# Side-chain substitutions in a nanobody designed against a PqqD family protein

## The starting design

The starting design was a 118-residue nanobody (VHH) directed at a PqqD family protein from Rhodothermales. All structures and effects described here came from computational prediction and assessment of the interface, and none was measured. Residues were numbered sequentially along each chain, without an antibody numbering scheme.

Target sequence: MPTTLPPDTPLRRSDRAMHADVNGTAVMLDVEGGQYYGLNEVGTHIWGLLDAPATPAEIAADLPRHFAVEPAEAEAATWAFLADLLDRGMIEPA

Starting nanobody: QVQLVESGGGLVQAGGSLRLSCAASGSTSRIRVMGWYRQAPGKQRDFLAVISRRGIIIYADSVKGRFTISRDNAKNTAYLQMNSLKVEDTAVYYCAAMLSIEDPRPYWGQGTQVTVSS

Co-folded model of the target and the binder:
Amino acid sequence: MPTTLPPDTPLRRSDRAMHADVNGTAVMLDVEGGQYYGLNEVGTHIWGLLDAPATPAEIAADLPRHFAVEPAEAEAATWAFLADLLDRGMIEPA
Amino acid sequence: QVQLVESGGGLVQAGGSLRLSCAASGSTSRIRVMGWYRQAPGKQRDFLAVISRRGIIIYADSVKGRFTISRDNAKNTAYLQMNSLKVEDTAVYYCAAMLSIEDPRPYWGQGTQVTVSS
């Protein structure tokens, strides 16, 4: 059954998520796949915003302040990225 | 290595409904998230909705209550049910897929035109 996430629900990093900072890049362990993944600049930024609880709406609104890419593309990547992080258990509702 | 093909677009009167489909082929086991976006002439591409493999959904506020995203993982297909269509919904509708969190740039389909007449 689909789980719908309201845009005003705060998200936080899961305490069980394994991650590290390598040279300013967030690196994550995908436990299911057994591999480390380095996030690109936008993904690293979003992960940094989640150092404290943040809502999907707040995260999407923050990106145009920091990136000179097409805002719609950055927002699209953000929403897909958050859905995938939720799906992988890297973040959770706070 | 993933191809996305949209279908179901067309001409519809205001107040009507359409259901869009996006069939994925190629390395489909790698697809993590599928989504729908649209672009009206002279405007930026708008986010509408995304759905993860296990059913996490995020909607844009602009379409909440009128549009429903769903996904059939066995068919590698995402759907967008659009109800109560308005002239303002006229746009090219694009399917997107994300394969990897290390580079979350979406793969895009070529788009399907939806035209809502008054």
């Amino acid at each position: 059954m689909p789980t719908t996430l309201p845009p005003d629900t705060p998200l936080r990093r899961s305490d069980r998520a394994m991650h590290a900072d390598v040279n300013g890049t967030a690196v994550m362990l995908d436990v299911e796949g057994g591999q480390y993944y380095g996030l690109n600049e936008v993904g690293t930024h979003i992960w940094g915003l989640l150092d404290a609880p943040a809502t999907p709406a707040e995260i999407a609104a923050d990106l145009p302040r920091h990136f000179a890419v097409e805002p719609a593309e950055a927002e699209a990547a953000t929403w897909a990225f958050l859905a995938d992080l939720l799906d992988r258990g890297m973040i959770e509702p706070a | 290595q993933v191809q996305l093909v949209e279908s179901g677009g067309g001409l519809v009167q205001a107040g009507g409904s359409l259901r869009l489909s996006c069939a994925a082929s190629g390395s489909t086991s790698r697809i993590r998230v599928m989504g729908w976006y649209r672009q009206a002439p002279g405007k930026q591409r708008d986010f509408l909705a995304v759905i993860s493999r296990r059913g996490i959904i995020i909607y844009a506020d602009s379409v909440k209550g009128r549009f429903t995203i769903s996904r059939d993982n066995a068919k590698n297909t995402a759907y967008l049910q659009m109800n109560s269509l308005k002239v303002e919904d006229t746009a090219v509708y694009y399917c997107a897929a994300m394969l990897s969190i290390e580079d979350p740039r979406p793969y895009w389909g070529q788009g399907t035109q939806v035209t809502v007449s008054s």

The nanobody lay across the target helix running from Ala72 to Arg88. Its CDR1 and framework met the exposed face of this helix, while CDR2 approached Asp87 and paired with the target's N-terminal strand. On the other side, CDR3 reached target Tyr37, Asn40 and Phe81. Each mutant was compared with the parent sequence, meaning the best design at that point.

## Glu102 to Lys

Predicted binding after changing Glu102 to Lys was far weaker. This CDR3 glutamate had rested against target Tyr37 and formed a backbone hydrogen bond with Asn40. The mutant had no reliable pose, and since the parent showed no salt bridge here, the contacts did not explain the cost of reversing the charge.

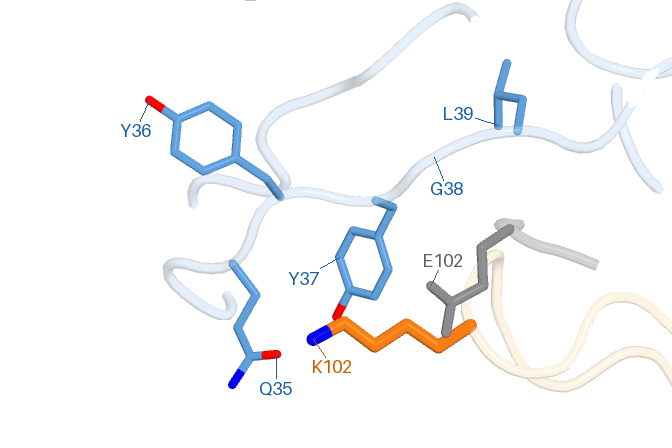
Glu102 to Lys overlaid on the parent pose near target Tyr37, Gly38 and Leu39, with the old side chain gray, the new one orange and target residues blue. Dashes in these pictures mark polar contacts in a single prediction; the text follows the consensus of the predictions, so the two can differ.

## Tyr59 to Trp

The model indicated that Tyr59 to Trp greatly weakened the interface. The CDR2 tyrosine had lain against target Thr4, and the mutant could not be placed with confidence. The larger ring may have fitted poorly beside the paired strands.

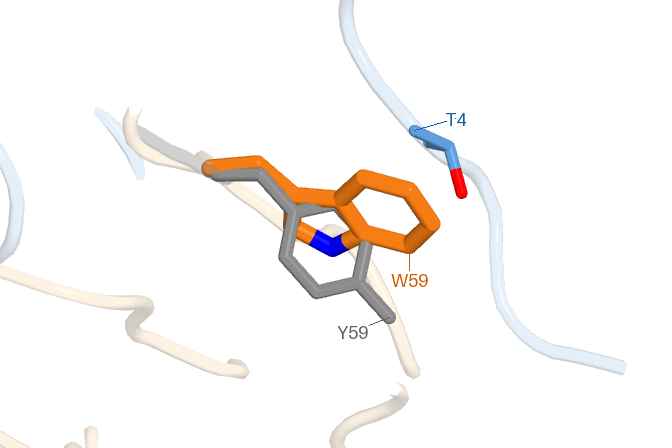
Tyr59 to Trp overlaid on the parent pose beside target Thr4.

## Ser52 to Leu

The Ser52 to Leu substitution seemed to hurt predicted binding severely. In CDR2, the serine had touched target Ala83 and hydrogen-bonded to Asp87. No dependable complex emerged with leucine, probably because it put nonpolar bulk beside a carboxylate while removing the hydroxyl.

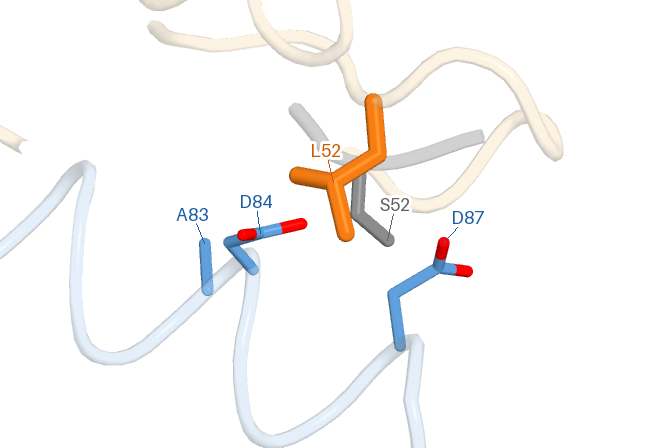
Ser52 to Leu near target Ala83, Asp84 and Asp87.

## Ile56 to Lys

Modelled binding was much weaker after Ile56 to Lys. This CDR2 isoleucine had sat among target Thr3, Ala83, Leu86 and Asp87. The mutant's placement was uncertain, suggesting that a flexible, charged chain could not replace hydrophobic packing, even near an aspartate.

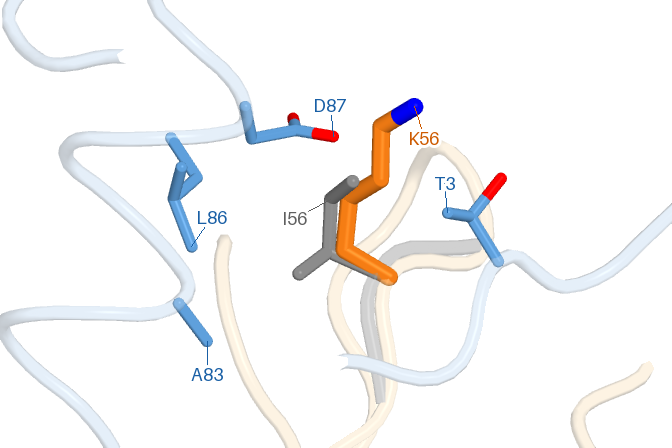
Ile56 to Lys overlaid on the parent pose among target Thr3, Ala83, Leu86 and Asp87.

## Arg32 to Lys

According to the model, Arg32 to Lys sharply weakened the interface. The CDR1 arginine had formed salt bridges with target Asp84 and Asp87, despite the nearby positive charge of Arg88. Lysine kept the charge but gave no trustworthy pose, perhaps because its amine could not span both carboxylates as a guanidinium group can.

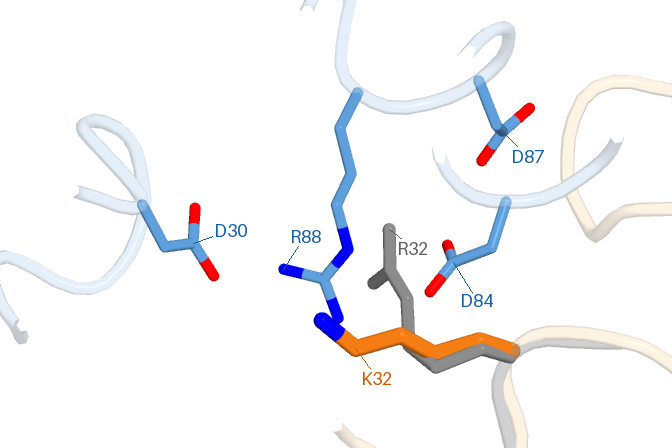
Arg32 to Lys overlaid on the parent pose near target Asp84, Asp87 and Arg88.

## Val50 to Trp and Gly55 to Leu

Together, Val50 to Trp and Gly55 to Leu appeared to do great harm to predicted binding. Within CDR2, the valine had contacted target Trp79 and Ala80, while the glycine had only grazed Thr3 and Asp87. The mutant did not dock convincingly. Crowding was plausible, but neither substitution could be singled out.

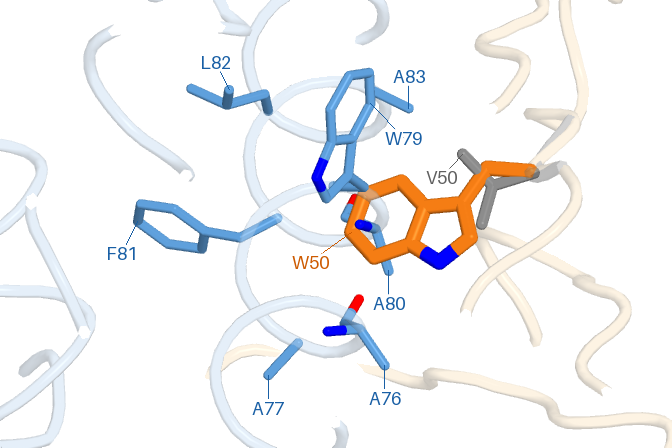
Val50 to Trp overlaid on the parent pose near target Trp79, Ala80 and Ala83.

## Arg32 to Asn

Binding after Arg32 to Asn was predicted to be far weaker. Short, neutral asparagine could not reproduce the salt bridges to target Asp84 and Asp87, and no reliable pose was found. With the lysine result, this suggested a need for both the reach and the charged head of arginine.

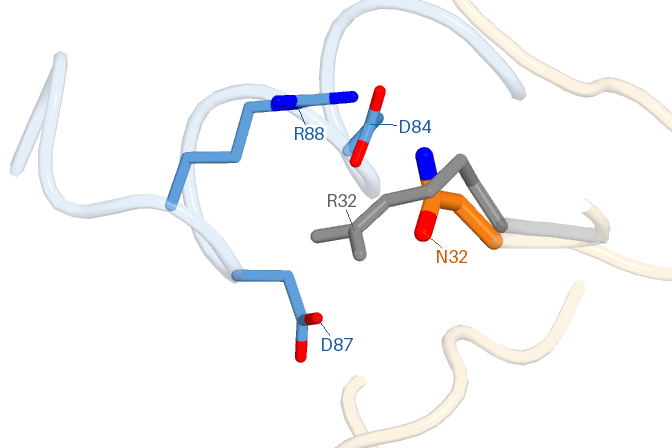
Arg32 to Asn overlaid on the parent pose near target Asp84, Asp87 and Arg88.

## Pro104 to Glu

In the model, Pro104 to Glu badly weakened the interface. The CDR3 proline had leaned on target Phe81, and the mutant's position was unresolved. Glutamate probably loosened the loop while bringing charge to a nonpolar surface.

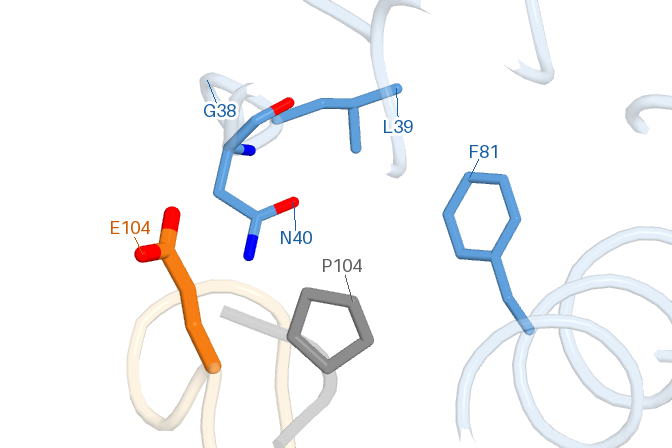
Pro104 to Glu overlaid on the parent pose near target Leu39, Asn40 and Phe81.

## Ile58 to Val

The Ile58 to Val change seemed to help predicted binding. The shorter CDR2 side chain kept target Leu5 and Trp79 but lost Ala83. Elsewhere, nanobody Arg45 reached target Ala72, Pro104 reached Ala77, and Glu102 hydrogen-bonded to the Gly38 backbone, although Ile101 left Leu39. The benefit may therefore have come from a small resettling of the nanobody. This mutant became the parent sequence.

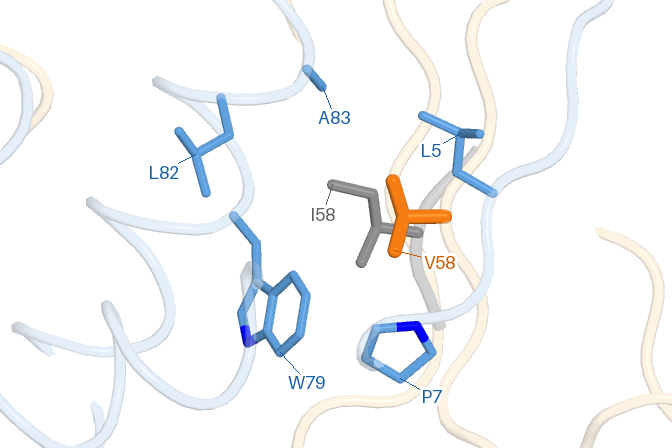
Ile58 to Val among target Leu5, Pro7, Trp79 and Ala83.

## Tyr59 to Arg

Computed binding fell steeply after Tyr59 to Arg. The ring that had covered target Thr4 gave way to a long, charged chain, and the complex could no longer be modelled confidently. That single parent contact offered little explanation for so large an effect.

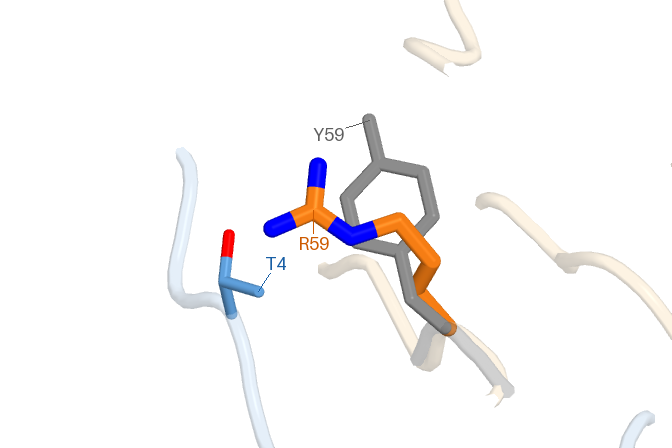
Tyr59 to Arg overlaid on the parent pose beside target Thr4.

## Ile56 to Tyr

The model indicated that Ile56 to Tyr strengthened the interface. Tyrosine retained the contacts with target Thr3, Leu86 and Asp87, and its broad, uncharged ring plausibly covered them better than isoleucine or lysine. Nanobody Ile101 also regained target Leu39, Pro106 met Ala77, and Asp61 no longer lay near the like charge of target Asp8. Tyr56 joined Val58 in the parent sequence.

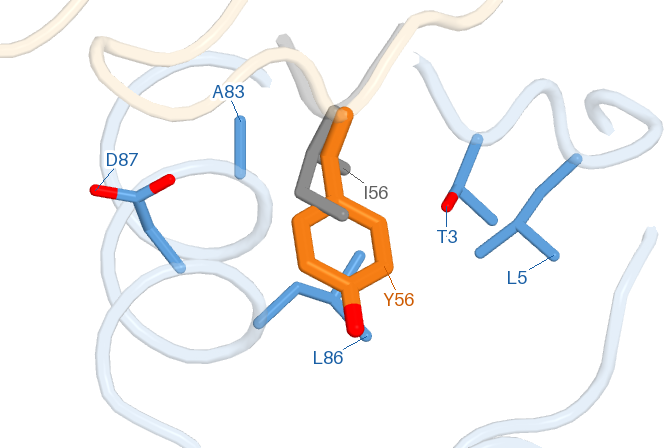
Ile56 to Tyr near target Thr3, Leu86 and Asp87.

## Gly55 to Glu

The Gly55 to Glu substitution appeared very damaging to predicted binding. Glutamate preserved the backbone hydrogen bond with target Thr3 and added contact with Pro2. However, nanobody Ile57 lost its packing against target Thr4, and Ile101 lost Asp84. Replacing the flexible glycine may have shifted CDR2 unfavorably in this parent.

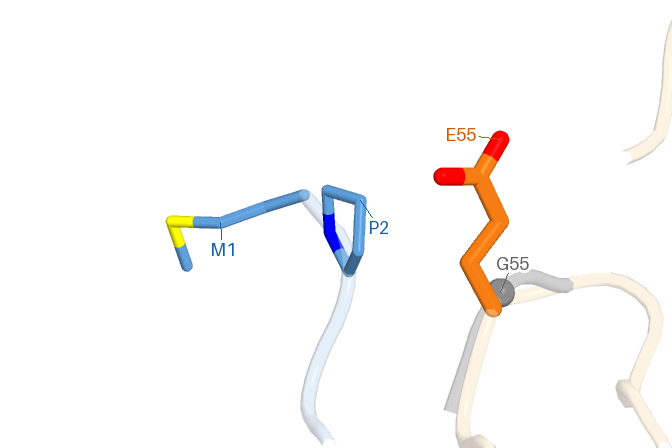
Gly55 to Glu beside target Met1 and Pro2.

## Ile101 to Thr

Expected binding was much weaker after Ile101 to Thr. The CDR3 isoleucine had nestled among target Tyr37, Leu39, Phe81, Asp84, Leu85 and Arg88. Threonine hydrogen-bonded to Asp84 and Arg88 but kept only the Phe81 packing, and nanobody Glu102 lost its bond to target Gly38. The new polar contacts apparently could not compensate for vacating a largely hydrophobic pocket.

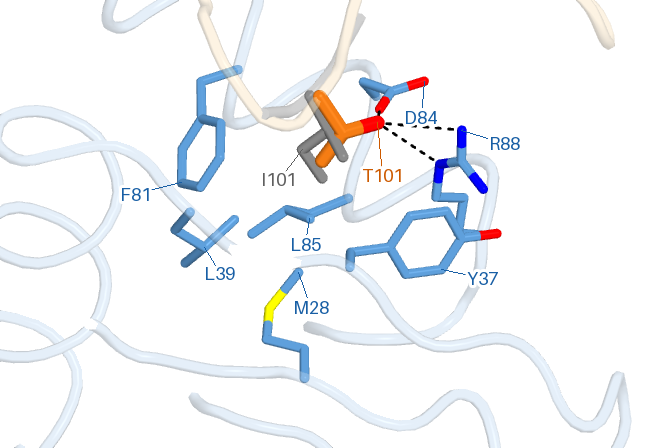
Ile101 to Thr among target Tyr37, Leu39, Phe81, Asp84, Leu85 and Arg88.

## Pro106 to Leu

By the model's account, Pro106 to Leu weakened the interface. Both residues joined CDR3 to target Ala76 and Ala77. Despite some gains elsewhere, including nanobody Met98 against target Phe81, hydrogen bonds were lost from nanobody Glu102 and Asp103 to target Asn40, and from Trp108 to target Glu73. Proline had probably held the loop in a shape that supported those bonds.

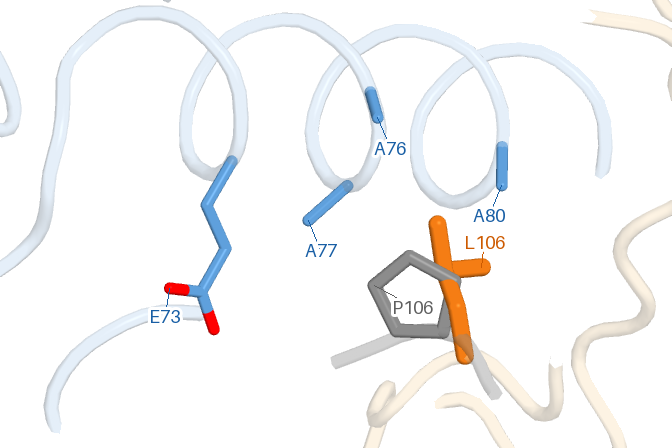
Pro106 to Leu near target Glu73, Ala76 and Ala77.

## Pro104 to Ile

The Pro104 to Ile change seemed to hurt modelled binding greatly. Isoleucine kept target Val42 and Phe81 and added Ala77, but nanobody Asp103 lost its hydrogen bond to target Asn40, Ile101 left Asp84, and Asp61 left Pro7. Since neither a charged nor a hydrophobic replacement was tolerated, proline's backbone constraint was probably important.

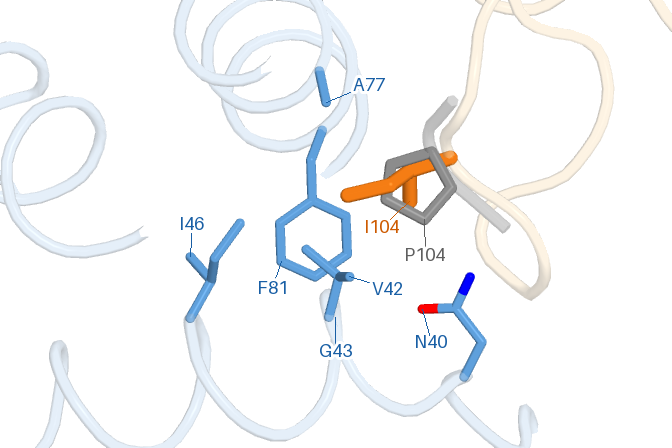
Pro104 to Ile near target Asn40, Val42, Ala77 and Phe81.

## Met98 to Glu

Predicted binding after Met98 to Glu was far weaker. This CDR3 methionine had lain across target Ala80 and Asp84, and the mutant had no credible pose. A carboxylate here would be expected to repel Asp84 and to suit the alanine poorly.

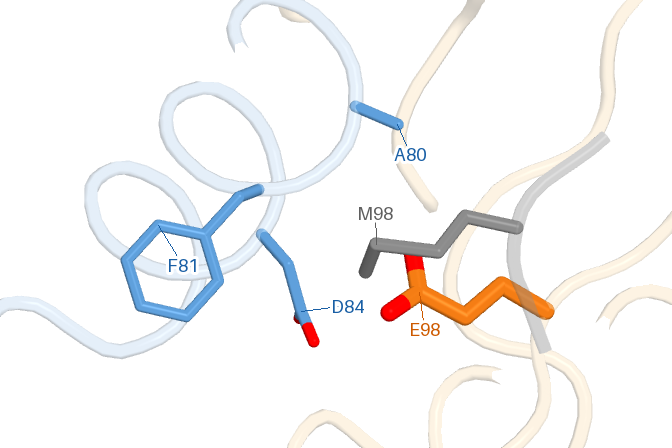
Met98 to Glu overlaid on the parent pose near target Ala80, Phe81 and Asp84.

## Gly55 to Glu and Val58 to Trp

The model indicated that Gly55 to Glu with Val58 to Trp strengthened the interface. Valine had touched target Pro7 and Trp79, whereas tryptophan reached Leu5, Leu11, Trp79, Leu82, Ala83 and Leu86 and hydrogen-bonded to the Pro6 backbone. Glu55 again met target Pro2 and kept the Thr3 bond, while nanobody Arg53 gained a backbone hydrogen bond to target Asp87.

Glu55 alone had fared badly in the same parent, so tryptophan made the difference, presumably by filling a hydrophobic groove that neither valine nor isoleucine could span. Whether Glu55 helped alongside it remained unknown, as Trp58 was not tested alone. Both entered the parent sequence.

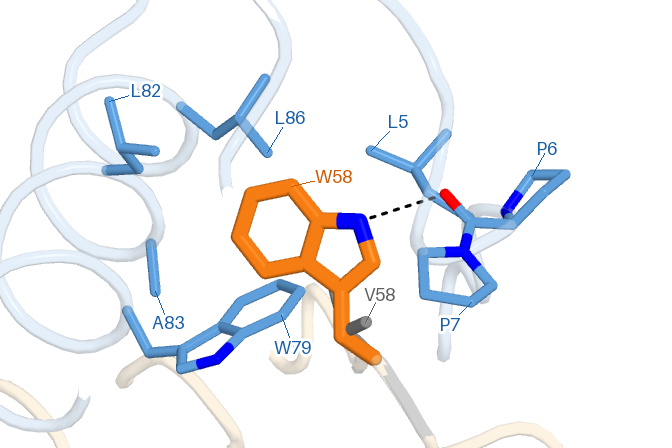
Val58 to Trp among target Leu5, Pro6, Trp79, Leu82, Ala83 and Leu86.

## Tyr59 to Met

The Tyr59 to Met change seemed to do little to predicted binding, and tyrosine was kept. Methionine gave up the packing on target Thr4 and merely brushed Leu5 and Pro7. That contact thus appeared dispensable here, so tryptophan and arginine may have suffered from bulk or charge, though they were tested in earlier parents.

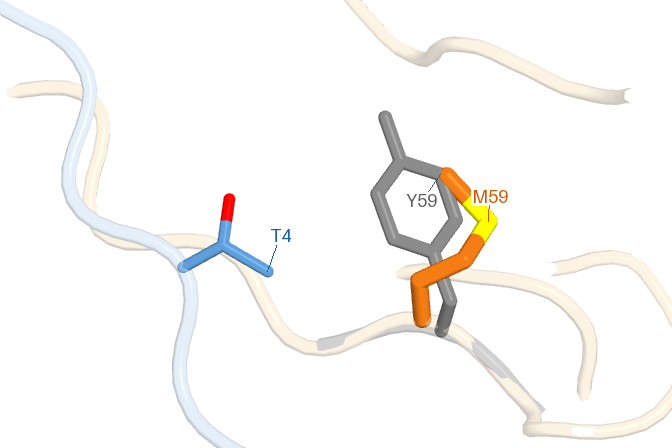
Tyr59 to Met beside target Thr4.

## Arg54 to Pro

Modelled binding was far weaker after Arg54 to Pro. The CDR2 arginine had formed a salt bridge with target Glu32 and a backbone hydrogen bond to Asp87. Proline, which has neither a charge nor an amide hydrogen, only skimmed target Met1 and Pro2. Nanobody Ser52 and Arg53 also lost their bonds to target Asp87, and Glu55 came close to its like charge, suggesting that the whole turn had been disturbed.

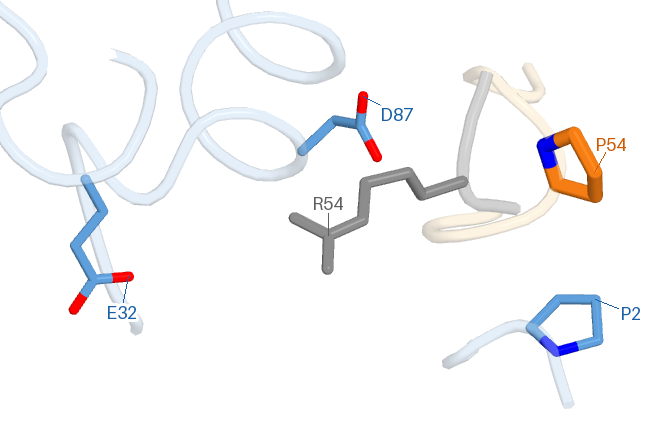
Arg54 to Pro near target Pro2, Glu32 and Asp87.

## The final design

The best design differed from the start by Gly55 to Glu, Ile56 to Tyr and Ile58 to Trp, the last by way of valine. Its interface was confidently modelled, and its predicted binding was far better than that of the starting nanobody.

Final sequence: QVQLVESGGGLVQAGGSLRLSCAASGSTSRIRVMGWYRQAPGKQRDFLAVISRREYIWYADSVKGRFTISRDNAKNTAYLQMNSLKVEDTAVYYCAAMLSIEDPRPYWGQGTQVTVSS

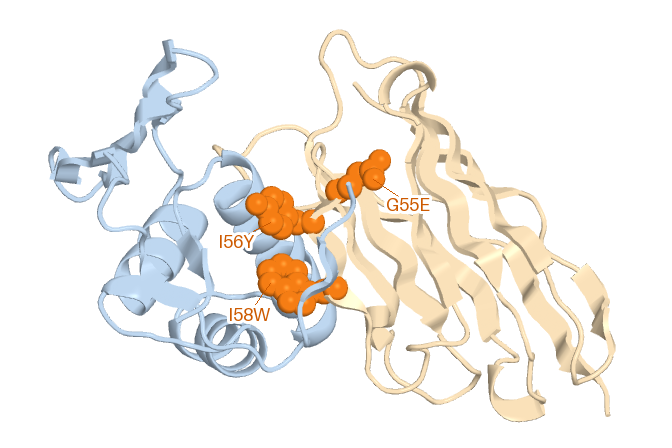
The final complex, with the target pale blue, the nanobody pale orange and the side chains that differ from the start as orange spheres.

## What the predictions favored

The predictions favored hydrophobic anchors on either side of the target helix. Nanobody Trp58 filled the groove between target Leu5, Trp79 and Leu86, with aromatic Tyr56 alongside, while Ile101 occupied the pocket around target Leu39 and Phe81. Uncharged Met98 covered the helix between them.

The acidic end of the helix was best matched by nanobody Arg32 bridging target Asp84 and Asp87, a small hydroxyl at Ser52, and Arg54 bonding to Asp87 while reaching target Glu32. Backbone pairing of CDR2 with target Thr3 and Leu5 persisted, and nanobody Pro104 and Pro106 appeared to hold CDR3 against target Asn40.

In the nanobody, the predictions argued against lysine at 56 or 102, glutamate at 98, a small polar residue at 101, leucine at 52, proline at 54, tryptophan or arginine at 59, and replacing Arg32 or either CDR3 proline. Glutamate at 55 was favored only in the company of Trp58.